# Reading the interface between a minibinder and thioredoxin

The target is thioredoxin from Spiroplasma, a small protein of a family that exchanges disulfide bonds. The site covers its tryptophan-cysteine-glycine-proline-cysteine motif and the neighbouring loops and helices.

Target sequence: MHNESKIKHINSITEVDQLLNSGKITVIDFSAEWCGPCKMLGPRFEKVANDTKHNNINFIKIDVDSAKELANKYEIQSIPTLIYFNKKGKEVKKTFGLVAEKDINNIIEEIEKEK

Starting minibinder, 94 residues: NNSAEAALKKRLERLFDKYFKLGMVEYKKAMKIAKKVPKKKSKKDRKKGKKAKKFFRKAEKHFAKIPFNEEILPKLNALANLQLKVHMTMDDLQ

In silico complex, binder last:
């Protein structure tokens, strides 16, 4: 069974802000096409995003080359960077570099336990 | 086994070092020119920006030959962080 990607590719501050105000958990992957570790993270992020237990979560990928204003707004100084937002749109976790699927899932589960 | 992994890692490190060195020669040329381009750009300044971007593209072609393999992840992380800074600088030249 082949799942279509549920990752939203966004380069607009307005679109990100709308998703952060949606009442859903949001996870943002800041990435670039020339970034080796980012290309290794991509399939992991895709697999997490396509897991049906995460259907009510916003998964966003931001290309820092095409969305410089977003990279500046979030003060991105290394990639890949994953930023996690709770249902109230507040940043609650940030990770740097290549991480395992399990690490992404565990952070999401911790956030889901928040009221 | 550990012996095979060590041989692979050494081979990957040699490939990284080769293309990193070649790319850095071109990056240094690009950055030297880019530092001379002010944010408020004259016509002459935009020509310098285009020249800097030309060397930048040459550097990126070298880096693209580096294999993406977890055995050299610390080196790949360092390169990605350097590339991020330079890509941001080159975007400012537009």
């Amino acid at each position: 069974m082949h799942n279509e990607s549920k990752i939203k590719h966004i380069n607009s501050i307005t679109e990100v802000d709308q998703l952060l105000n949606s009442g859903k958990i949001t996870v943002i992957d800041f990435s670039a096409e020339w970034c080796g570790p980012c290309k290794m993270l991509g399939p992991r992020f895709e697999k997490v995003a396509n897991d049906t237990k995460h259907n009510n979560i916003n998964f966003i990928k931001i290309d820092v080359d095409s969305a410089k204003e977003l990279a500046n707004k979030y003060e991105i100084q290394s990639i890949p960077t994953l930023i996690y937002f709770n249902k109230k749109g507040k940043e609650v976790k940030k990770t740097f570099g290549l991480v395992a699927e399990k690490d992404i899932n565990n952070i999401i589960e911790e956030i889901e336990k928040e009221k | 086994n550990n012996s095979a992994e060590a041989a692979l890692k050494k081979r990957l490190e040699r490939l990284f070092d080769k293309y990193f060195k070649l790319g850095m020669v071109e990056y240094k040329k690009a950055m030297k020119i880019a530092k001379k381009v002010p944010k408020k750009k004259s016509k002459k300044d935009r020509k310098k920006g285009k020249k800097a971007k030309k060397f930048f593209r040459k550097a990126e072609k070298h880096f693209a030959k580096i294999p993406f393999n977890e055995e050299i992840l610390p080196k790949l992380n360092a390169l990605a962080n350097l590339q991020l800074k330079v890509h941001m600088t080159m975007d400012d030249l537009q």

Nothing here is measured in a lab: every structure and every outcome is a computed prediction. Each design changes the template, meaning the best binder so far, and its changes are kept only if it ranks higher.

## 1. Leu84Ser

Problem: Does Leu84Ser improve complementarity with the target?

Solution: No, predicted binding is far worse. Leu84, on the binder's third helix, nestles among target Trp34, Val64, Gln77, Ser78 and Ile79. With serine the binder cannot be placed reliably, probably because a small polar group leaves this largely nonpolar pocket unfilled.

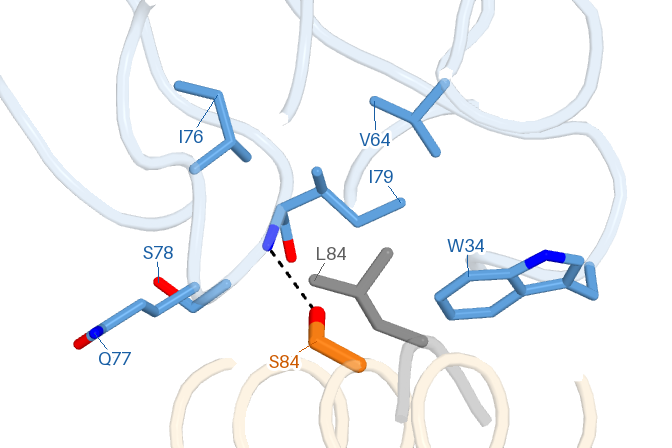
Leu84Ser near target Trp34, Val64 and Ile79, with the old side chain gray, the new one orange and target residues blue. Here and below, any dashes link polar atoms that lie close in one sampled model; the discussion ignores those that don't recur across predictions.

## 2. Asn81Asp/Asp92Glu

Problem: Does Asn81Asp/Asp92Glu lose or gain affinity relative to the template?

Solution: Neither; predicted affinity is about the same. On the third helix, Asp81 hydrogen-bonds to target Ser78, where asparagine simply rests, but Glu92 gives up the salt bridge to target Lys68. Binder Leu84 and Met88 also lose some packing, so gains and losses may cancel.

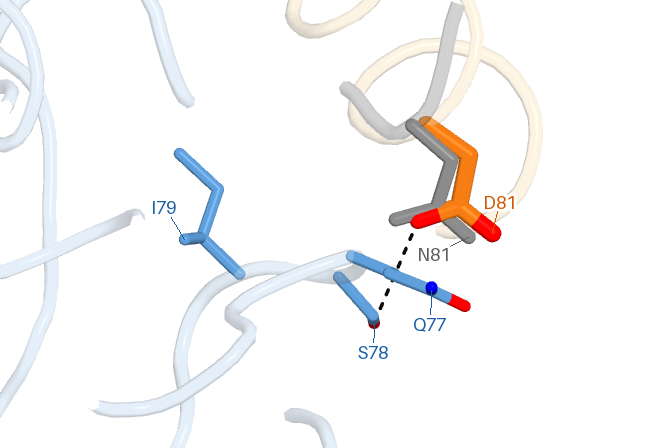
Asn81Asp beside target Gln77, Ser78 and Ile79.

## 3. Leu84Val

Problem: Is Leu84Val something I'd regret ordering, binding-wise?

Solution: Probably; modelled binding gets far worse. Valine still meets target Gln77, Ser78 and Ile79, but no longer Trp34 or Val64. Being hydrophobic is apparently not enough here: the side chain also needs reach.

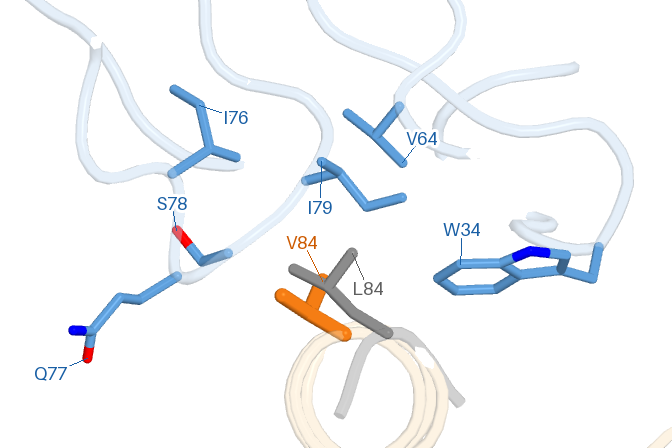
Leu84Val among target Trp34, Val64 and Ile76 to Ile79.

## 4. Asn69Asp/Ala80Gly

Problem: Does Asn69Asp/Ala80Gly improve the fit at the interface?

Solution: No, predicted binding worsens greatly, leaving no trustworthy complex. In the template, loop residue Asn69 only grazes target Met40, while Ala80 sits against target Cys35. Glycine removes that methyl group and may loosen the third helix, though the new charge at 69 could share the blame.

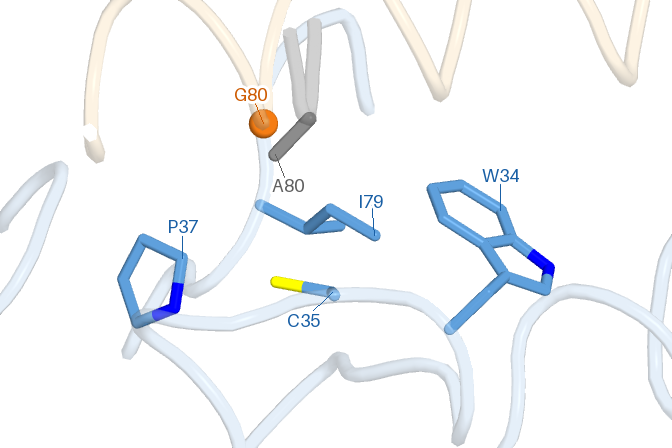
Ala80Gly facing target Trp34, Cys35, Pro37 and Ile79.

## 5. Ala78Val/Gln83Arg

Problem: Could you tell me whether Ala78Val/Gln83Arg loses or gains affinity?

Solution: It gains predicted affinity and becomes the template. On the third helix, Arg83 lies against target Trp34 as glutamine does, and adds a hydrogen bond to its backbone. Binder Asn81 also gains one to the backbone of target Ile79. Position 78 makes no lasting contact either way, so the long hydrogen-bond donor at 83 is the likelier cause, although neither change is tested alone.

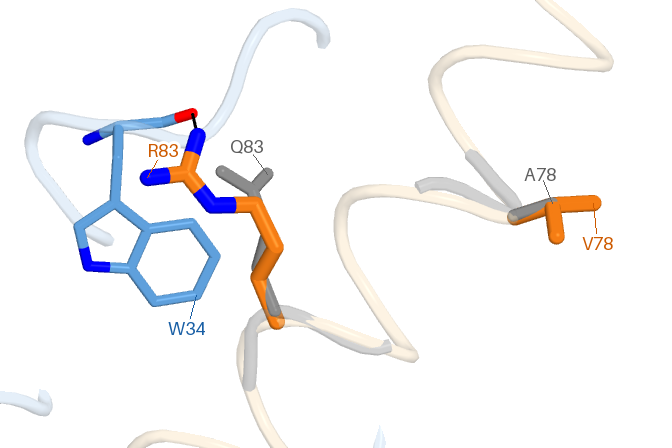
Gln83Arg and Ala78Val, with target Trp34.

## 6. Arg83Met/Asp91His

Problem: Would I regret ordering Arg83Met/Asp91His?

Solution: Probably; computed binding gets worse. Methionine stays against target Trp34, but its side chain cannot donate the hydrogen bond. Further along the helix, His91 touches target Lys68 as aspartate does, without the complementary negative charge. Either loss could matter.

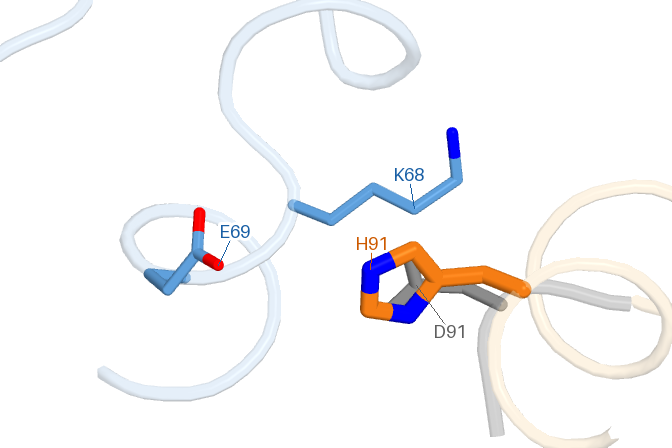
Asp91His near target Lys68 and Glu69.

## 7. Leu84Ile/His87Gln

Problem: Does Leu84Ile/His87Gln make the surfaces more complementary?

Solution: No, predicted binding is far worse, and the binder's position becomes uncertain. Isoleucine branches near the backbone, like valine, and may fit Leu84's pocket poorly. A helical turn away, the design also removes His87, which leans on target Trp34 and hydrogen-bonds to target Asp65. The two effects cannot be separated.

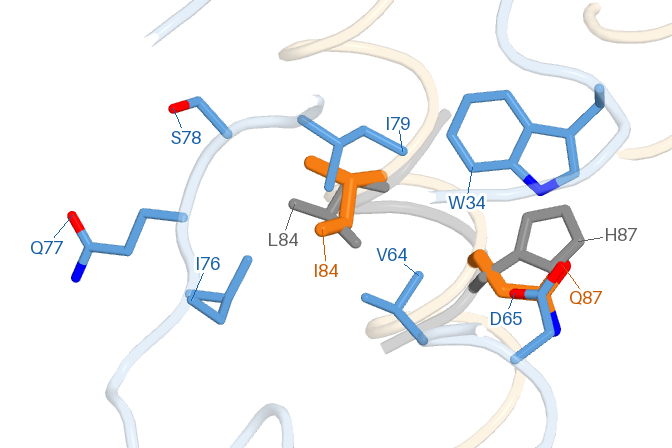
Leu84Ile/His87Gln with target Trp34, Val64, Asp65 and Ile79.

## 8. Glu71Leu

Problem: Does Glu71Leu lose or gain affinity against the template?

Solution: It gains predicted affinity and is carried forward. Neither side chain at this loop position holds a target contact. Elsewhere, binder Phe68 now reaches target Cys35, and binder Leu84 regains its starting contact with target Trp34. The effect may be indirect; the contacts do not show how it arises.

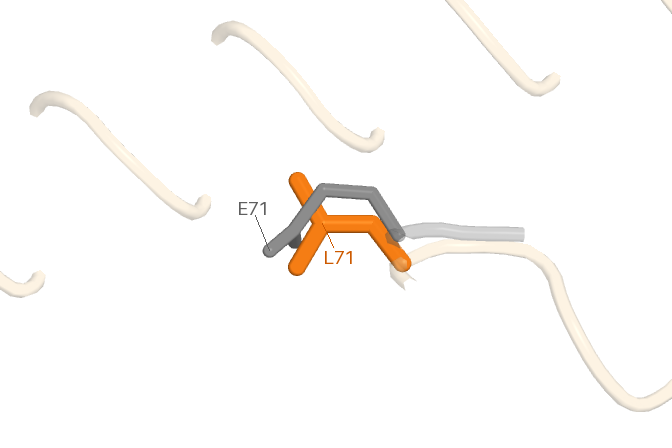
Glu71Leu, with no target residue close enough to draw.

## 9. Asp91Asn

Problem: As far as binding goes, would I regret Asp91Asn?

Solution: Probably; binding is predicted to weaken. Asparagine still touches target Lys68, but binder Glu70 loses its salt bridge to target Arg44, and the contacts just gained by Phe68 and Leu84 disappear. Removing a negative charge beside the lysine may shift how this particular template sits.

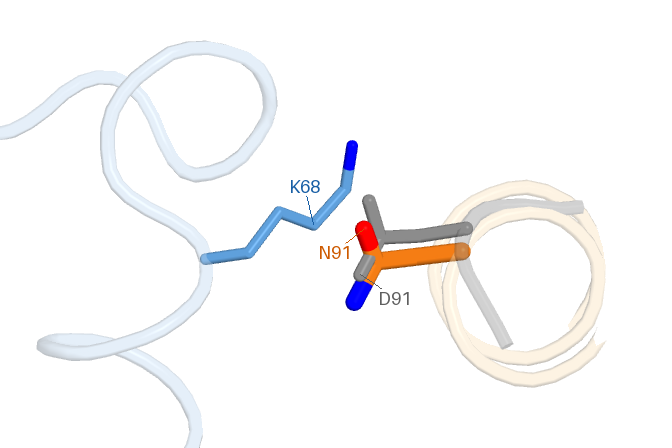
Asp91Asn beside target Lys68.

## 10. Gly49Ala/Phe68Asp

Problem: Does Gly49Ala/Phe68Asp improve complementarity?

Solution: No, modelled binding is essentially unchanged. Loop residue Phe68 covers target Trp34, Cys35, Gly36 and Lys39. Aspartate keeps the Gly36 contact and forms a salt bridge with Lys39, which may offset the lost packing, as may a new bridge from binder Asp91 to target Lys68. Position 49, on the second helix, stays out of the interface.

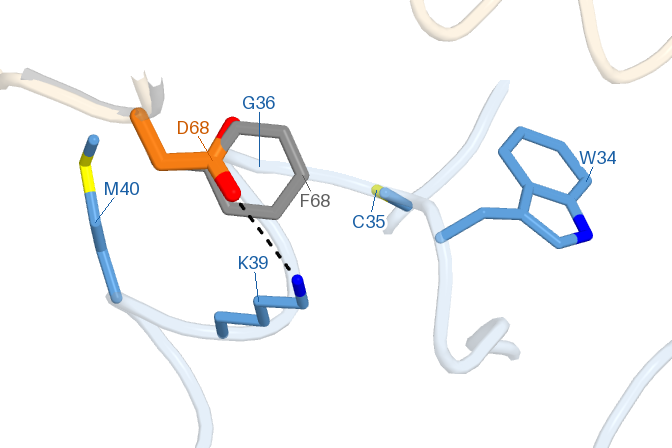
Phe68Asp near target Trp34, Cys35, Gly36 and Lys39.

## 11. Leu76Met/Arg83Phe

Problem: Can you tell me whether Leu76Met/Arg83Phe loses or gains affinity?

Solution: It loses a great deal of predicted affinity, and no dependable arrangement emerges. In the template, Leu76 on the third helix rests on target Pro37. Flexible methionine may cover that ring less snugly, while phenylalanine cannot reproduce Arg83's hydrogen bond to target Trp34.

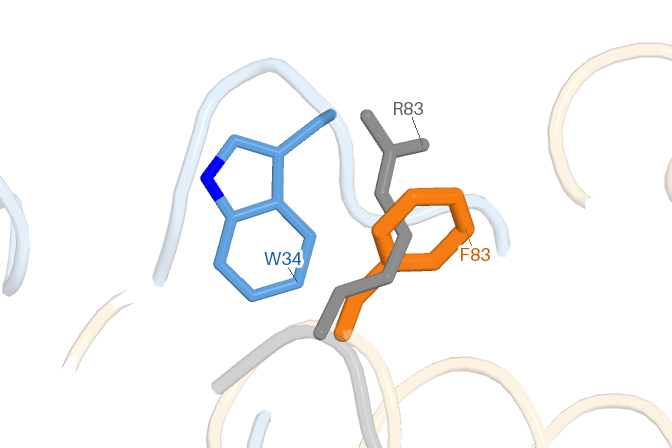
Arg83Phe beside target Trp34.

## 12. Leu76Gln/Ala80Thr

Problem: Is Leu76Gln/Ala80Thr an order I'd regret?

Solution: Probably; expected binding falls sharply, with no clear placement of the binder. Glutamine brings a polar amide to the nonpolar ring of target Pro37, and threonine adds bulk where alanine meets target Cys35. Either could disturb the close packing over the motif.

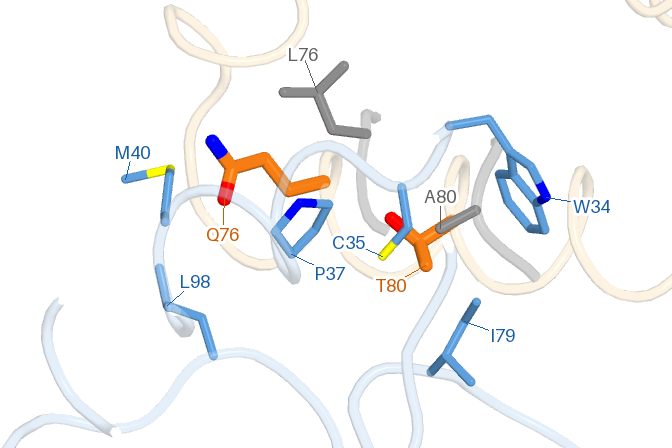
Leu76Gln/Ala80Thr facing target Trp34, Cys35, Pro37 and Met40.

## 13. Leu76Tyr/Arg83Phe

Problem: Does Leu76Tyr/Arg83Phe improve the match to the target?

Solution: No, predicted binding is far worse, and the complex is too uncertain to read. Tyrosine may be too bulky beside target Pro37. However, design 11 shares Arg83Phe, so that change could account for both results.

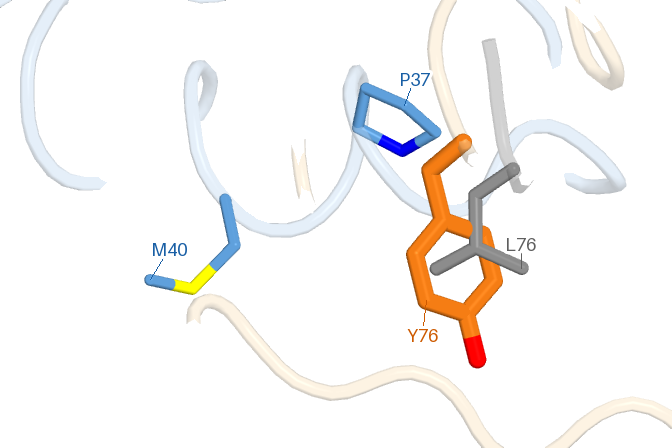
Leu76Tyr near target Pro37 and Met40.

## 14. Asn77Gln/Gln94Asn

Problem: Does Asn77Gln/Gln94Asn lose or gain affinity?

Solution: It gains computed affinity and becomes the template. Binder Asn77, on the third helix, only brushes target Pro37. Glutamine, one methylene longer, settles against the ring and hydrogen-bonds to the backbone of target Ile79. Terminal position 94 has no stable contact before or after, which points to the added reach at 77 without proving it.

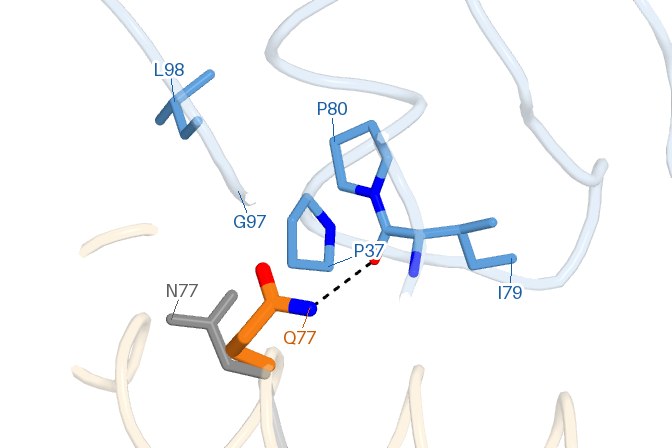
Asn77Gln among target Pro37, Ile79, Pro80, Gly97 and Leu98.

## 15. Asp91Gln

Problem: Would I regret ordering Asp91Gln, binding-wise?

Solution: Not really; predicted binding is about the same. Glutamine keeps the contact with target Lys68, and neighbouring binder Asp92 forms a salt bridge with that lysine, perhaps standing in for the missing charge.

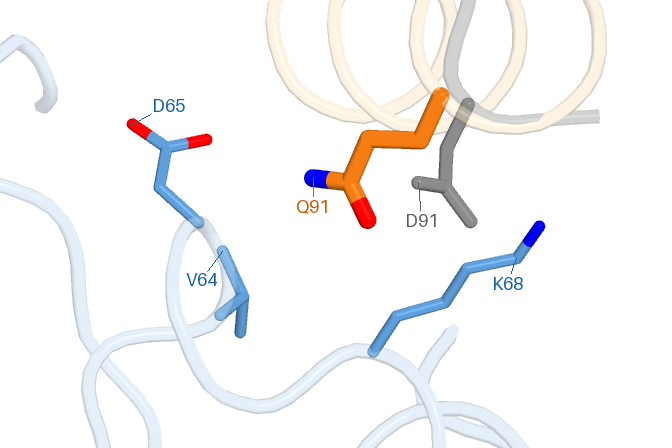
Asp91Gln near target Val64, Asp65 and Lys68.

## 16. Asn69Ser/Asp91Asn

Problem: Does Asn69Ser/Asp91Asn improve complementarity at the interface?

Solution: No, modelled binding hardly moves. Ser69 skims target Met40 as asparagine does, and Asn91 stays against target Lys68. Asp91Asn is harmful in design 9, so its cost seems to depend on the template or the accompanying change; the contacts do not say which.

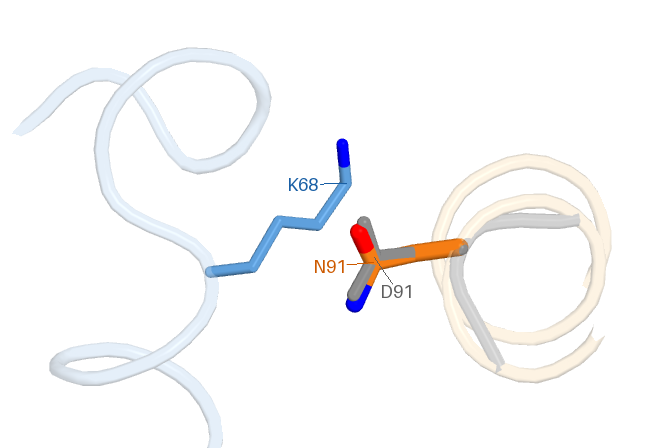
Asp91Asn with target Lys68.

## 17. Leu84Tyr

Problem: Could you tell me whether Leu84Tyr loses or gains affinity?

Solution: Neither gain nor loss is predicted, so leucine stays. Tyrosine still reaches target Trp34 and Val64, consistent with a pocket that needs length, and hydrogen-bonds to the backbone of target Ile76. In a possible trade-off, it leaves target Ser78, and binder Asn81 lets go of target Ser78 and Ile79.

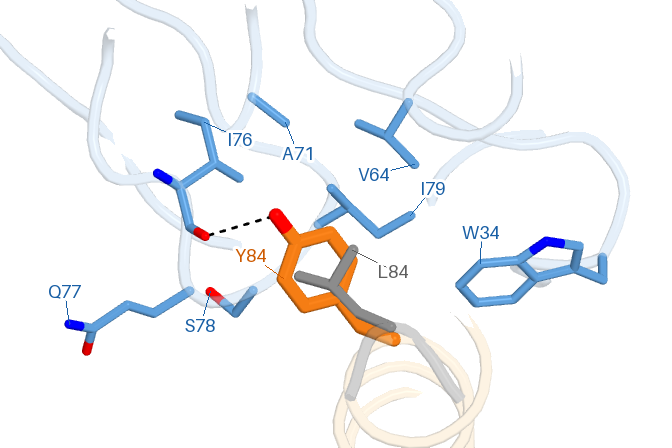
Leu84Tyr among target Trp34, Val64, Ile76 and Ile79.

## What the target asks of a binder

The best overall is design 14, which carries Glu71Leu/Asn77Gln/Ala78Val/Gln83Arg/Gln94Asn. It ranks far above the start, with a confidently predicted interface.

Final sequence: NNSAEAALKKRLERLFDKYFKLGMVEYKKAMKIAKKVPKKKSKKDRKKGKKAKKFFRKAEKHFAKIPFNELILPKLQVLANLRLKVHMTMDDLN

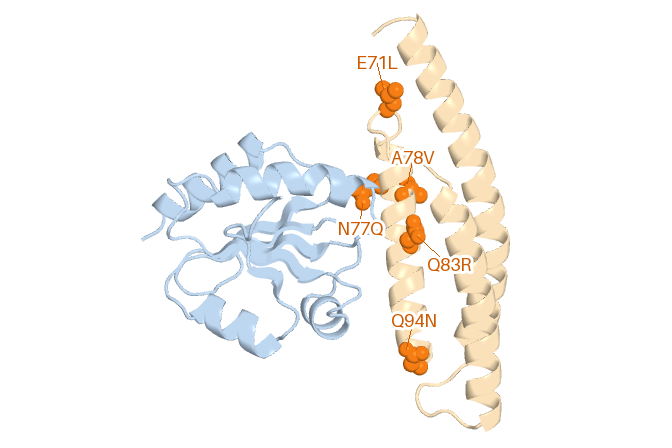
The final complex, with the target pale blue, the binder pale orange and side chains that differ from the start as orange spheres.

The predictions favor a helix laid across the target's cysteine motif, anchored by a long, largely nonpolar side chain at binder position 84: leucine or tyrosine. Binder Leu73 and Leu76 cover target Pro37, and small Ala80 fits against target Cys35. Around this core they favor hydrogen-bond donors: binder Gln77 and Asn81 for the backbone of target Ile79, Arg83 for that of target Trp34, and His87 for target Asp65.

At the edges, binder Glu70 pairs with target Arg44, position 68 appears to accept phenylalanine or aspartate, and leucine outranks glutamate at 71. Aspartate is the safest choice at 91, beside target Lys68, although amides are sometimes tolerated.

Above all, the predictions argue against short side chains such as serine or valine at 84. They also discourage replacing Leu76, Ala80, Arg83 or His87, though that evidence comes only from paired changes.